# Side-chain replacements in a minibinder against a CarD family regulator

The site on this CarD family transcriptional regulator, from a Lachnospiraceae bacterium, poses a mixed chemical problem. A binder must accommodate an exposed β-strand edge, hydrophobic side chains and charged groups, and any polar group it buries loses contact with water. All structures here are computer models, and the effects on binding are predicted from them, not measured.

Target sequence: MTNRIEVNEAVMHIPEGVCKVTGIIERDLSSLGTRQYYILVPVYNTGTKIYIPTDNGPAKMRELLTRDEVLELIDSIPECESVWIENDKERMAAFSSIVSRCDHHEMLCLIRTLRDKHAEKLRTGKKFHSADERIFKEAERILFGEFGYVLNLKPSEVGPFIAERIKDRDPELQMTS

Starting binder, 72 residues: MEDIFDLAYRVLKKRFPKKSKEEILKILKDNIYEIIIKDNILTIRIKDGDYDIIIKLNEKTKKIEKVTEKKE

Structure prediction before any mutation:
């Protein structure tokens, strides 16, 4: 999305996720002159509103992926390398940075890393840190929200869809305890 | 919405006590690049050179919850 965004268009907001453009308004919010704003509402959190000046607009927004791009990303999951870092403080900084950049491939690898680590902790009776769980849920909310919207799936259906699509190529999904 | 800018004005005046009213109002006019309203909290992001000034306000209590500065 480079130059113009229309009302009712869906866009990605970083980091609020998939939003609908619900309006374009002109307001004099500073008492020094009018500016024009996009109004965005996150698809999965309609109680949130985001106002972005149109003369600064696309900096916080990007186009949604196409269906084909989403499927290509999902099919790439078995080739993701782990981004796990043993030092807790260093790991939290790195993971927060990945979510903040909101790059599809980085987010996907982060989600796979945390899924695999969570499964490992469960198998060994060890604790999965609440900070890791929080980042895992945030990354899933953003990325799987986009995937669900594009694929016309409920958010709860995205994980099972991915699992079924990649199960024969994913060691963790093939693993028996 | 106008209440939002009154609160933001007070934050900026406290942070820049030597700036005139007109200088503060110009920052509010020109340098806000995002306003998010979520769970009764307004988050206003203001560009200040290489930094963002981030003001979190409670919409119901009309209180400033947090002011931070982050390098972009």
């Amino acid at each position: 999305m480079t130059n113009r965004i229309e009302v009712n268009e869906a866009v990605m907001h970083i980091p609020e996720g998939v939003c609908k453009v619900t309006g374009i308004i002109e307001r004099d919010l500073s008492s020094l002159g009018t500016r024009q704003y996009y109004i965005l509402v996150p698809v999965y959190n309609t109680g949130t509103k985001i106002y972005i000046p149109t003369d600064n607009g696309p900096a916080k927004m990007r186009e949604l992926l196409t269906r084909d791009e989403v499927l290509e990303l999902i099919d790439s999951i078995p080739e993701c390398e782990s981004v796990w870092i043993e030092n807790d403080k260093e790991r939290m900084a790195a993971f927060s940075s990945i979510v903040s950049r909101c790059d599809h491939h980085e987010m996907l690898c982060l989600i796979r890393t945390l899924r695999d680590k969570h499964a490992e902790k469960l198998r060994t009776g060890k604790k999965f840190h609440s900070a890791d769980e929080r980042i895992f849920k945030e990354a899933e909310r953003i990325l799987f929200g986009e995937f669900g919207y594009v694929l016309n799936l409920k958010p709860s259906e995205v994980g099972p869809f991915i699992a079924e699509r990649i199960k024969d190529r994913d060691p963790e999904l093939q693993m028996t305890s | 919405m106008e209440d939002i800018f009154d609160l933001a004005y007070r934050v900026l005046k406290k942070r820049f006590p030597k700036k005139s009213k007109e200088e503060i109002l110009k920052i509010l006019k020109d340098n806000i690049y995002e306003i998010i309203i979520k769970d009764n909290i307004l988050t206003i992001r203001i560009k200040d050179g290489d930094y963002d000034i981030i003001i979190k306000l409670n919409e119901k209590t009309k209180k400033i919850e947090k002011v931070t500065e982050k390098k972009e």

In the starting model, the binder's first strand pairs with the target strand carrying K49 to Y51, while its first and second helices lie near target L29 and L32. Each variant makes one replacement in the incumbent, the best design so far, and is compared with it.

## E34→L

E34→L makes the modelled interaction much weaker. In the binder's first strand, E34 forms a hydrogen bond with target H13. Leucine rests against H13 and target I52 but has no polar group, which suggests that nonpolar contact is a poor substitute for that bond. The incumbent keeps glutamate.

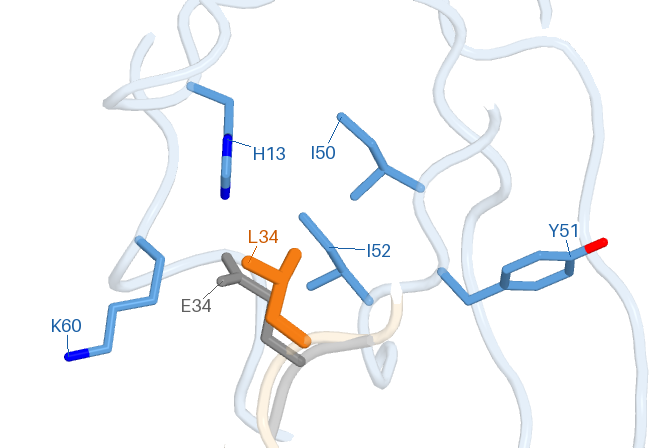
E34→L beside target H13, I50, Y51, I52 and K60, with the old side chain in gray, the new one in orange and target residues in blue. The close-ups each come from a single predicted structure, whose polar contacts are dashed; a bond that most other predictions lack is treated as absent in the text.

## I35→P

With I35→P, the modelled interaction weakens sharply, and the replacement is dropped. In the same binder strand, I35 lies against target Y51 and hydrogen-bonds to it backbone to backbone. The proline variant cannot be placed reliably, so its contacts are unknown. Proline lacks an amide hydrogen and fits poorly in strands, so it probably disrupts the pairing.

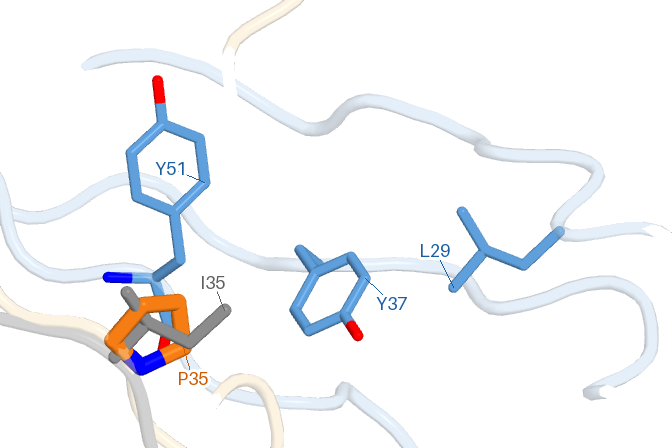
I35→P with target L29, Y37 and Y51.

## I4→P

I4→P strengthens the modelled interaction and is carried forward. At the start of the binder's first helix, I4 has no consistent contact with the target, whereas proline sits against target Y51. Neighbouring binder F5 moves from target L29 to I25 and Y51, and binder I37 loses its contact with Y51. Proline is well tolerated in a helix's first turn, and its ring suits an aromatic partner. The gain may come from that contact, from the repositioned F5, or from both.

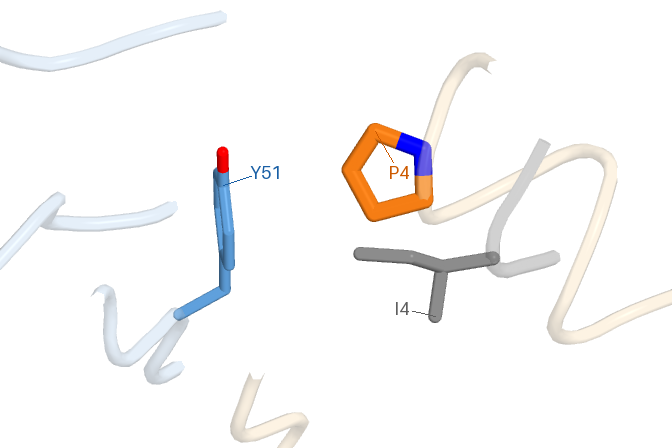
I4→P with target Y51, the old binder superimposed on the new pose.

## E34→I

The modelled interaction becomes far weaker with E34→I, and the incumbent stands. Isoleucine preserves the contact that binder E34 now makes with target I50, but not the hydrogen bond to H13. Binder I32 also loses its backbone hydrogen bond to target R35, and binder K38 its salt bridge to target E16. Isoleucine favors strands yet fails here as leucine does, pointing to the missing polar group as the shared cause.

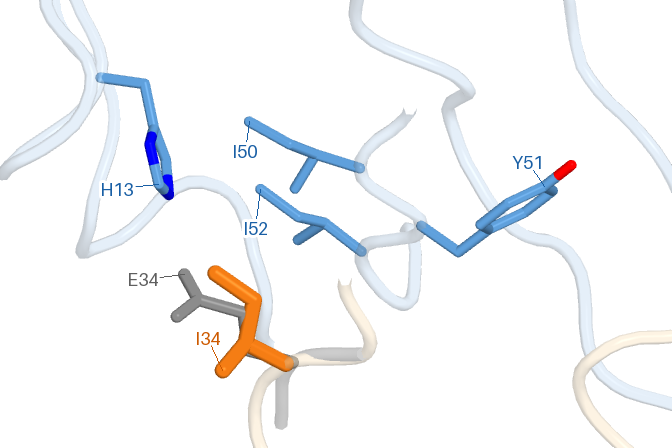
E34→I with target H13, I50, Y51 and I52.

## K38→L

K38→L leaves the modelled interaction much weaker and is not kept. Further along the binder's first strand, K38 forms a salt bridge with target E16 and lies against target T48. Leucine retains the T48 contact, and binder I37 regains target Y51, but the salt bridge is gone. The positive charge therefore appears to matter more than nonpolar bulk.

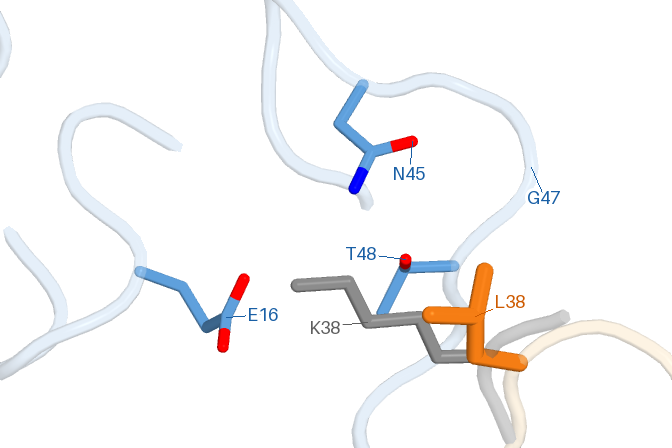
K38→L with target E16, N45, G47 and T48.

## K38→G

Under K38→G the modelled interaction gets weaker, so lysine stays. Glycine gives up the salt bridge to target E16 and only grazes target G47 and T48, while binder F5 loses target I25. Loss of the charge pair plausibly contributes to both outcomes at this position. The contacts do not explain why glycine costs less than leucine.

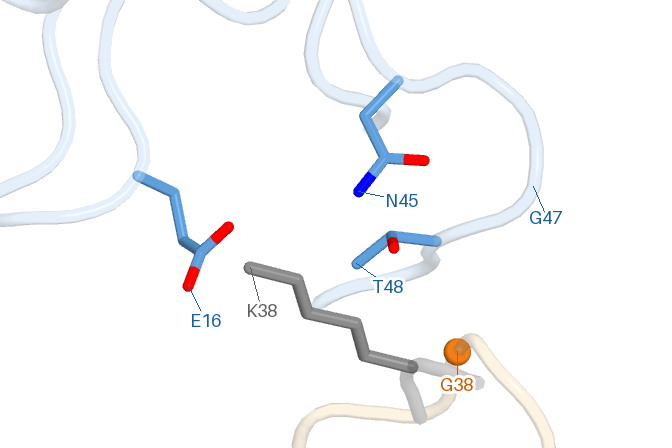
K38→G with target E16, N45, G47 and T48.

## I32→V

I32→V yields a stronger modelled interaction, and this variant, which also carries P4, becomes the incumbent. In the loop before the binder's first strand, I32 makes a backbone hydrogen bond to target R35. The smaller valine lacks that bond and just brushes target P53. Binder K29 also loses its hydrogen bond to the backbone of target L32. These changes are mostly losses and do not account for the improvement.

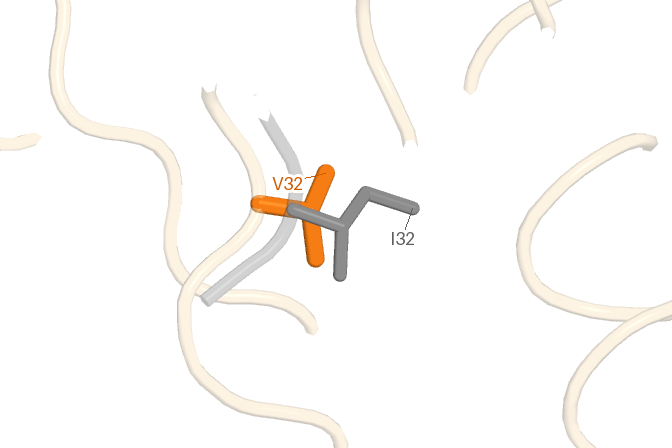
I32→V, with no target residue close enough to be drawn.

## D3→S

Making the replacement D3→S weakens the modelled interaction, and aspartate is retained. In the incumbent, D3 in the binder's N-terminal loop forms a salt bridge with target R27. Neutral serine finds no lasting partner. Binder P4 leaves target Y51, and binder F5 trades target I25 and R27 for L29 and S30. Binder V32 gains a backbone hydrogen bond to target R35, evidently without making up the loss. The salt bridge may help hold the start of the helix in place.

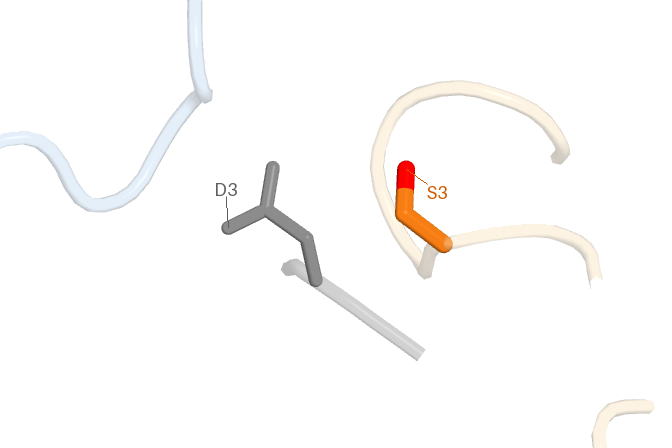
D3→S, the old binder superimposed on the new pose, with no target residue close enough to be drawn.

## K26→R

K26→R leaves the modelled interaction about the same and is not adopted. In the binder's second helix, K26 makes only glancing contact with target L32. Arginine keeps the positive charge and lies more fully against that leucine, but the added contact brings no evident benefit.

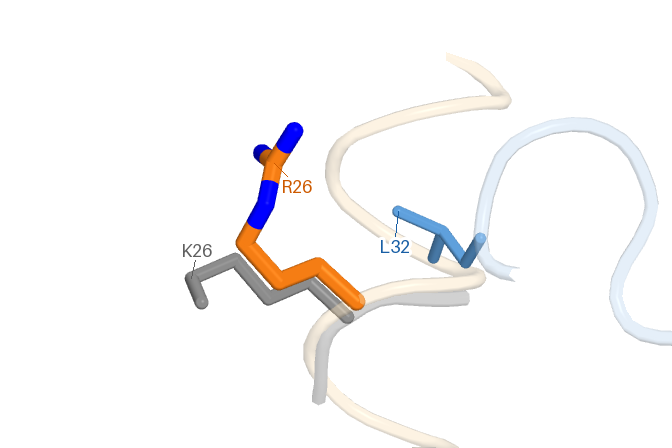
K26→R with target L32.

## D30→T

The modelled interaction is essentially unchanged by D30→T, so the incumbent remains. D30, also in the binder's second helix, has no stable target contact, and threonine only skims target R35. The backbones of binder L28 and V32 gain hydrogen bonds to R35, and binder K29 recovers its bond to the target L32 backbone. As with I32→V, hydrogen bonding in this region is a poor guide to the outcome.

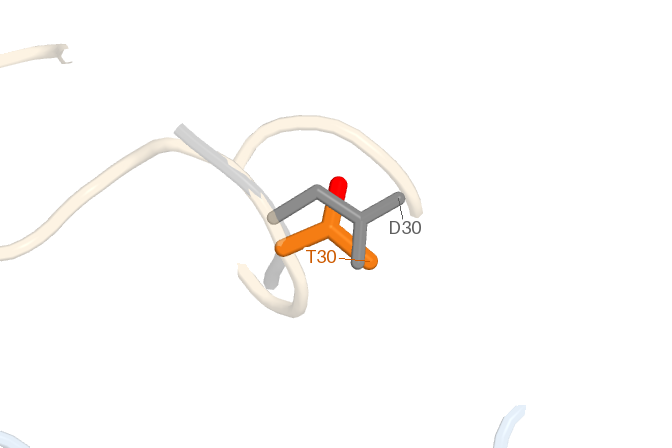
D30→T, with no target residue close enough to be drawn.

## D3→I

D3→I gives a weaker modelled interaction and is set aside. Isoleucine cannot form the salt bridge to target R27 and has no regular contact of its own. The pose shifts, separating binder P4 from target Y51 and binder F5 from target I25 and R27. In exchange, binder F5, V32 and I37 reach target S30, R35 and Y51, respectively. A polar and a nonpolar replacement thus cause similar losses, which implicates the missing negative charge.

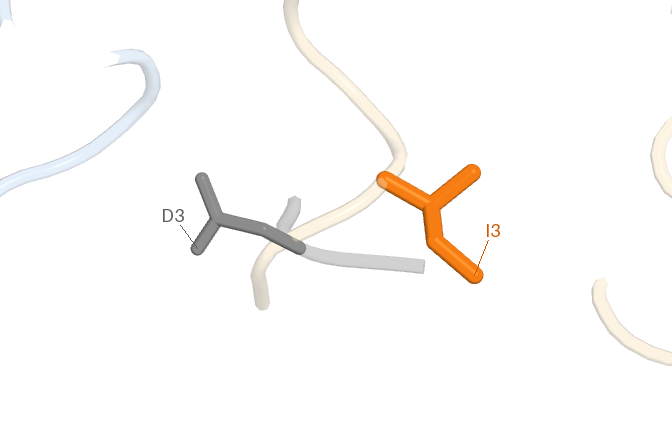
D3→I, the old binder superimposed on the new pose, with no target residue close enough to be drawn.

## P4→N

With P4→N the modelled interaction gets weaker, and proline stays. Asparagine, like the original isoleucine, fails to hold target Y51. As the binder shifts, its D3 loses the salt bridge to target R27, and its F5 leaves target I25 and R27 for S30. Binder M1 now touches target L29, and binder E2 hydrogen-bonds to target S31. Since proline outperforms both alternatives, its rigid ring probably helps position the neighbouring residues.

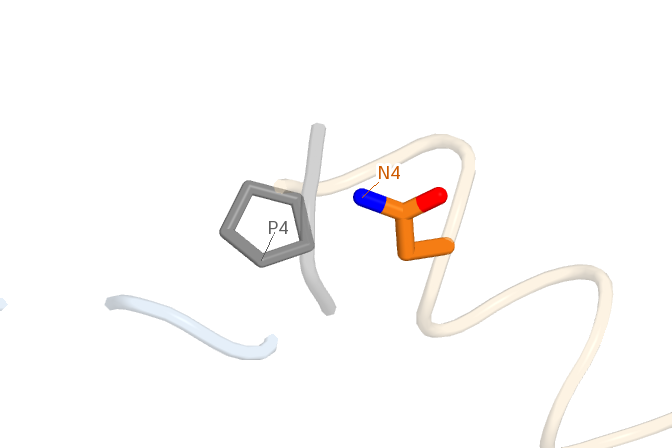
P4→N, the old binder superimposed on the new pose, with no target residue close enough to be drawn.

## L25→M

L25→M makes no appreciable difference to the modelled interaction, and the incumbent keeps leucine. From the binder's second helix, either side chain rests against target L29. This contact appears to accept a flexible hydrophobic group as readily as a branched one.

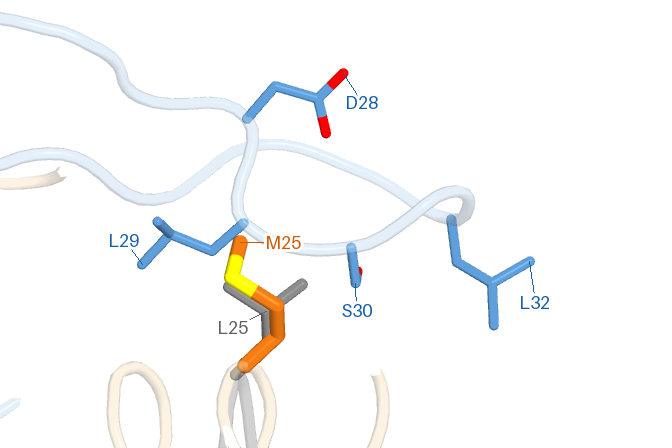
L25→M with target D28, L29, S30 and L32.

## F5→G

F5→G greatly weakens the modelled interaction and is discarded. In the binder's first helix, F5 nestles among target I25, R27, Y37 and Y51. Glycine vacates that patch and makes only faint contact with target L29, S31 and L32. The pose shifts, and binder D3, P4 and K29 lose target R27, Y51 and L29, respectively. New hydrogen bonds from binder D3 and D6 to target S30 and S31, and a contact between binder L25 and S31, do not compensate. The likely cause is the loss of a hydrophobic anchor, perhaps compounded by glycine's poor fit in helices.

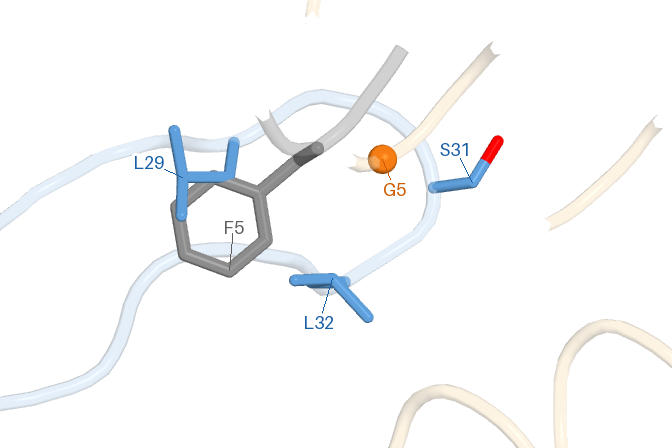
F5→G with target L29, S31 and L32, the old binder superimposed on the new pose.

## F5→L

After F5→L the modelled interaction stays roughly level, and phenylalanine is retained. Leucine still meets target R27 and Y37, though not I25 or Y51. Binder I35 loses its side-chain contact with Y51, while the backbones of binder L28 and V32 gain hydrogen bonds to target R35. Together with the glycine result, this suggests that position 5 needs hydrophobic bulk but not necessarily an aromatic ring.

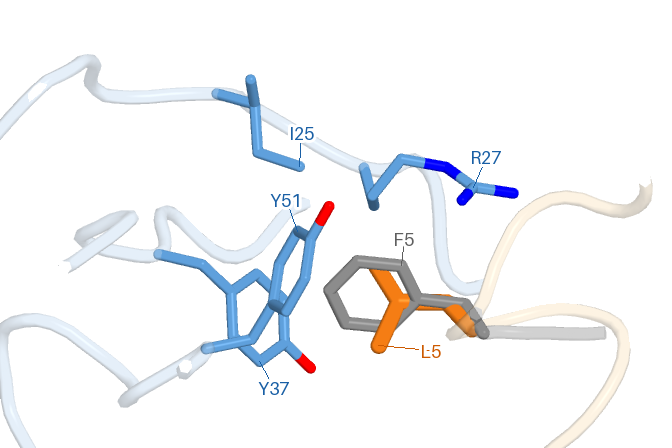
F5→L with target I25, R27, Y37 and Y51.

## The resulting design

The best design overall is I4→P/I32→V. Its modelled interaction is stronger than that of the starting binder, and its interface is predicted with confidence.

Final sequence: MEDPFDLAYRVLKKRFPKKSKEEILKILKDNVYEIIIKDNILTIRIKDGDYDIIIKLNEKTKKIEKVTEKKE

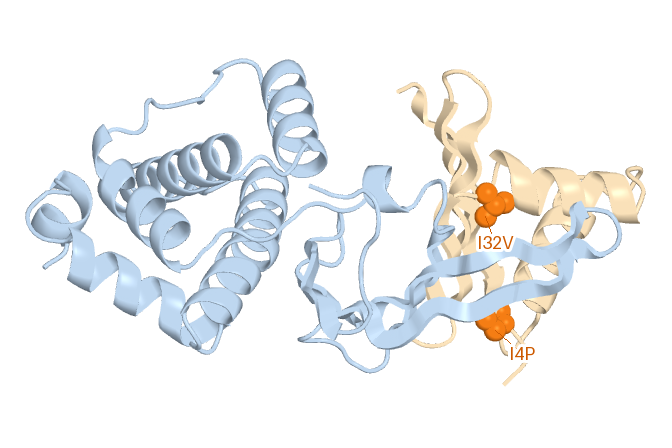
The final complex, with the target in pale blue, the binder in pale orange and the side chains that differ from the start as orange spheres.

## What the target wants from a binder

The predictions favor a binder strand that pairs through the backbones of I35 and I37 with target Y51 and K49. Along that strand, they favor glutamate at position 34 to hydrogen-bond with target H13, and a positive side chain at 38 to meet target E16.

Near the binder's N-terminus, the preferred arrangement is a negative charge at position 3 for target R27, proline at 4 against target Y51, and a bulky hydrophobic residue at 5 facing target R27 and Y37. Valine is favored over isoleucine at 32, for reasons the contacts leave open. Binder positions 25, 26 and 30 tolerate the replacements tried.

The changes predicted to cost most, and so the ones to avoid, are proline at 35, glycine at 5, and hydrophobic side chains in place of E34 or K38.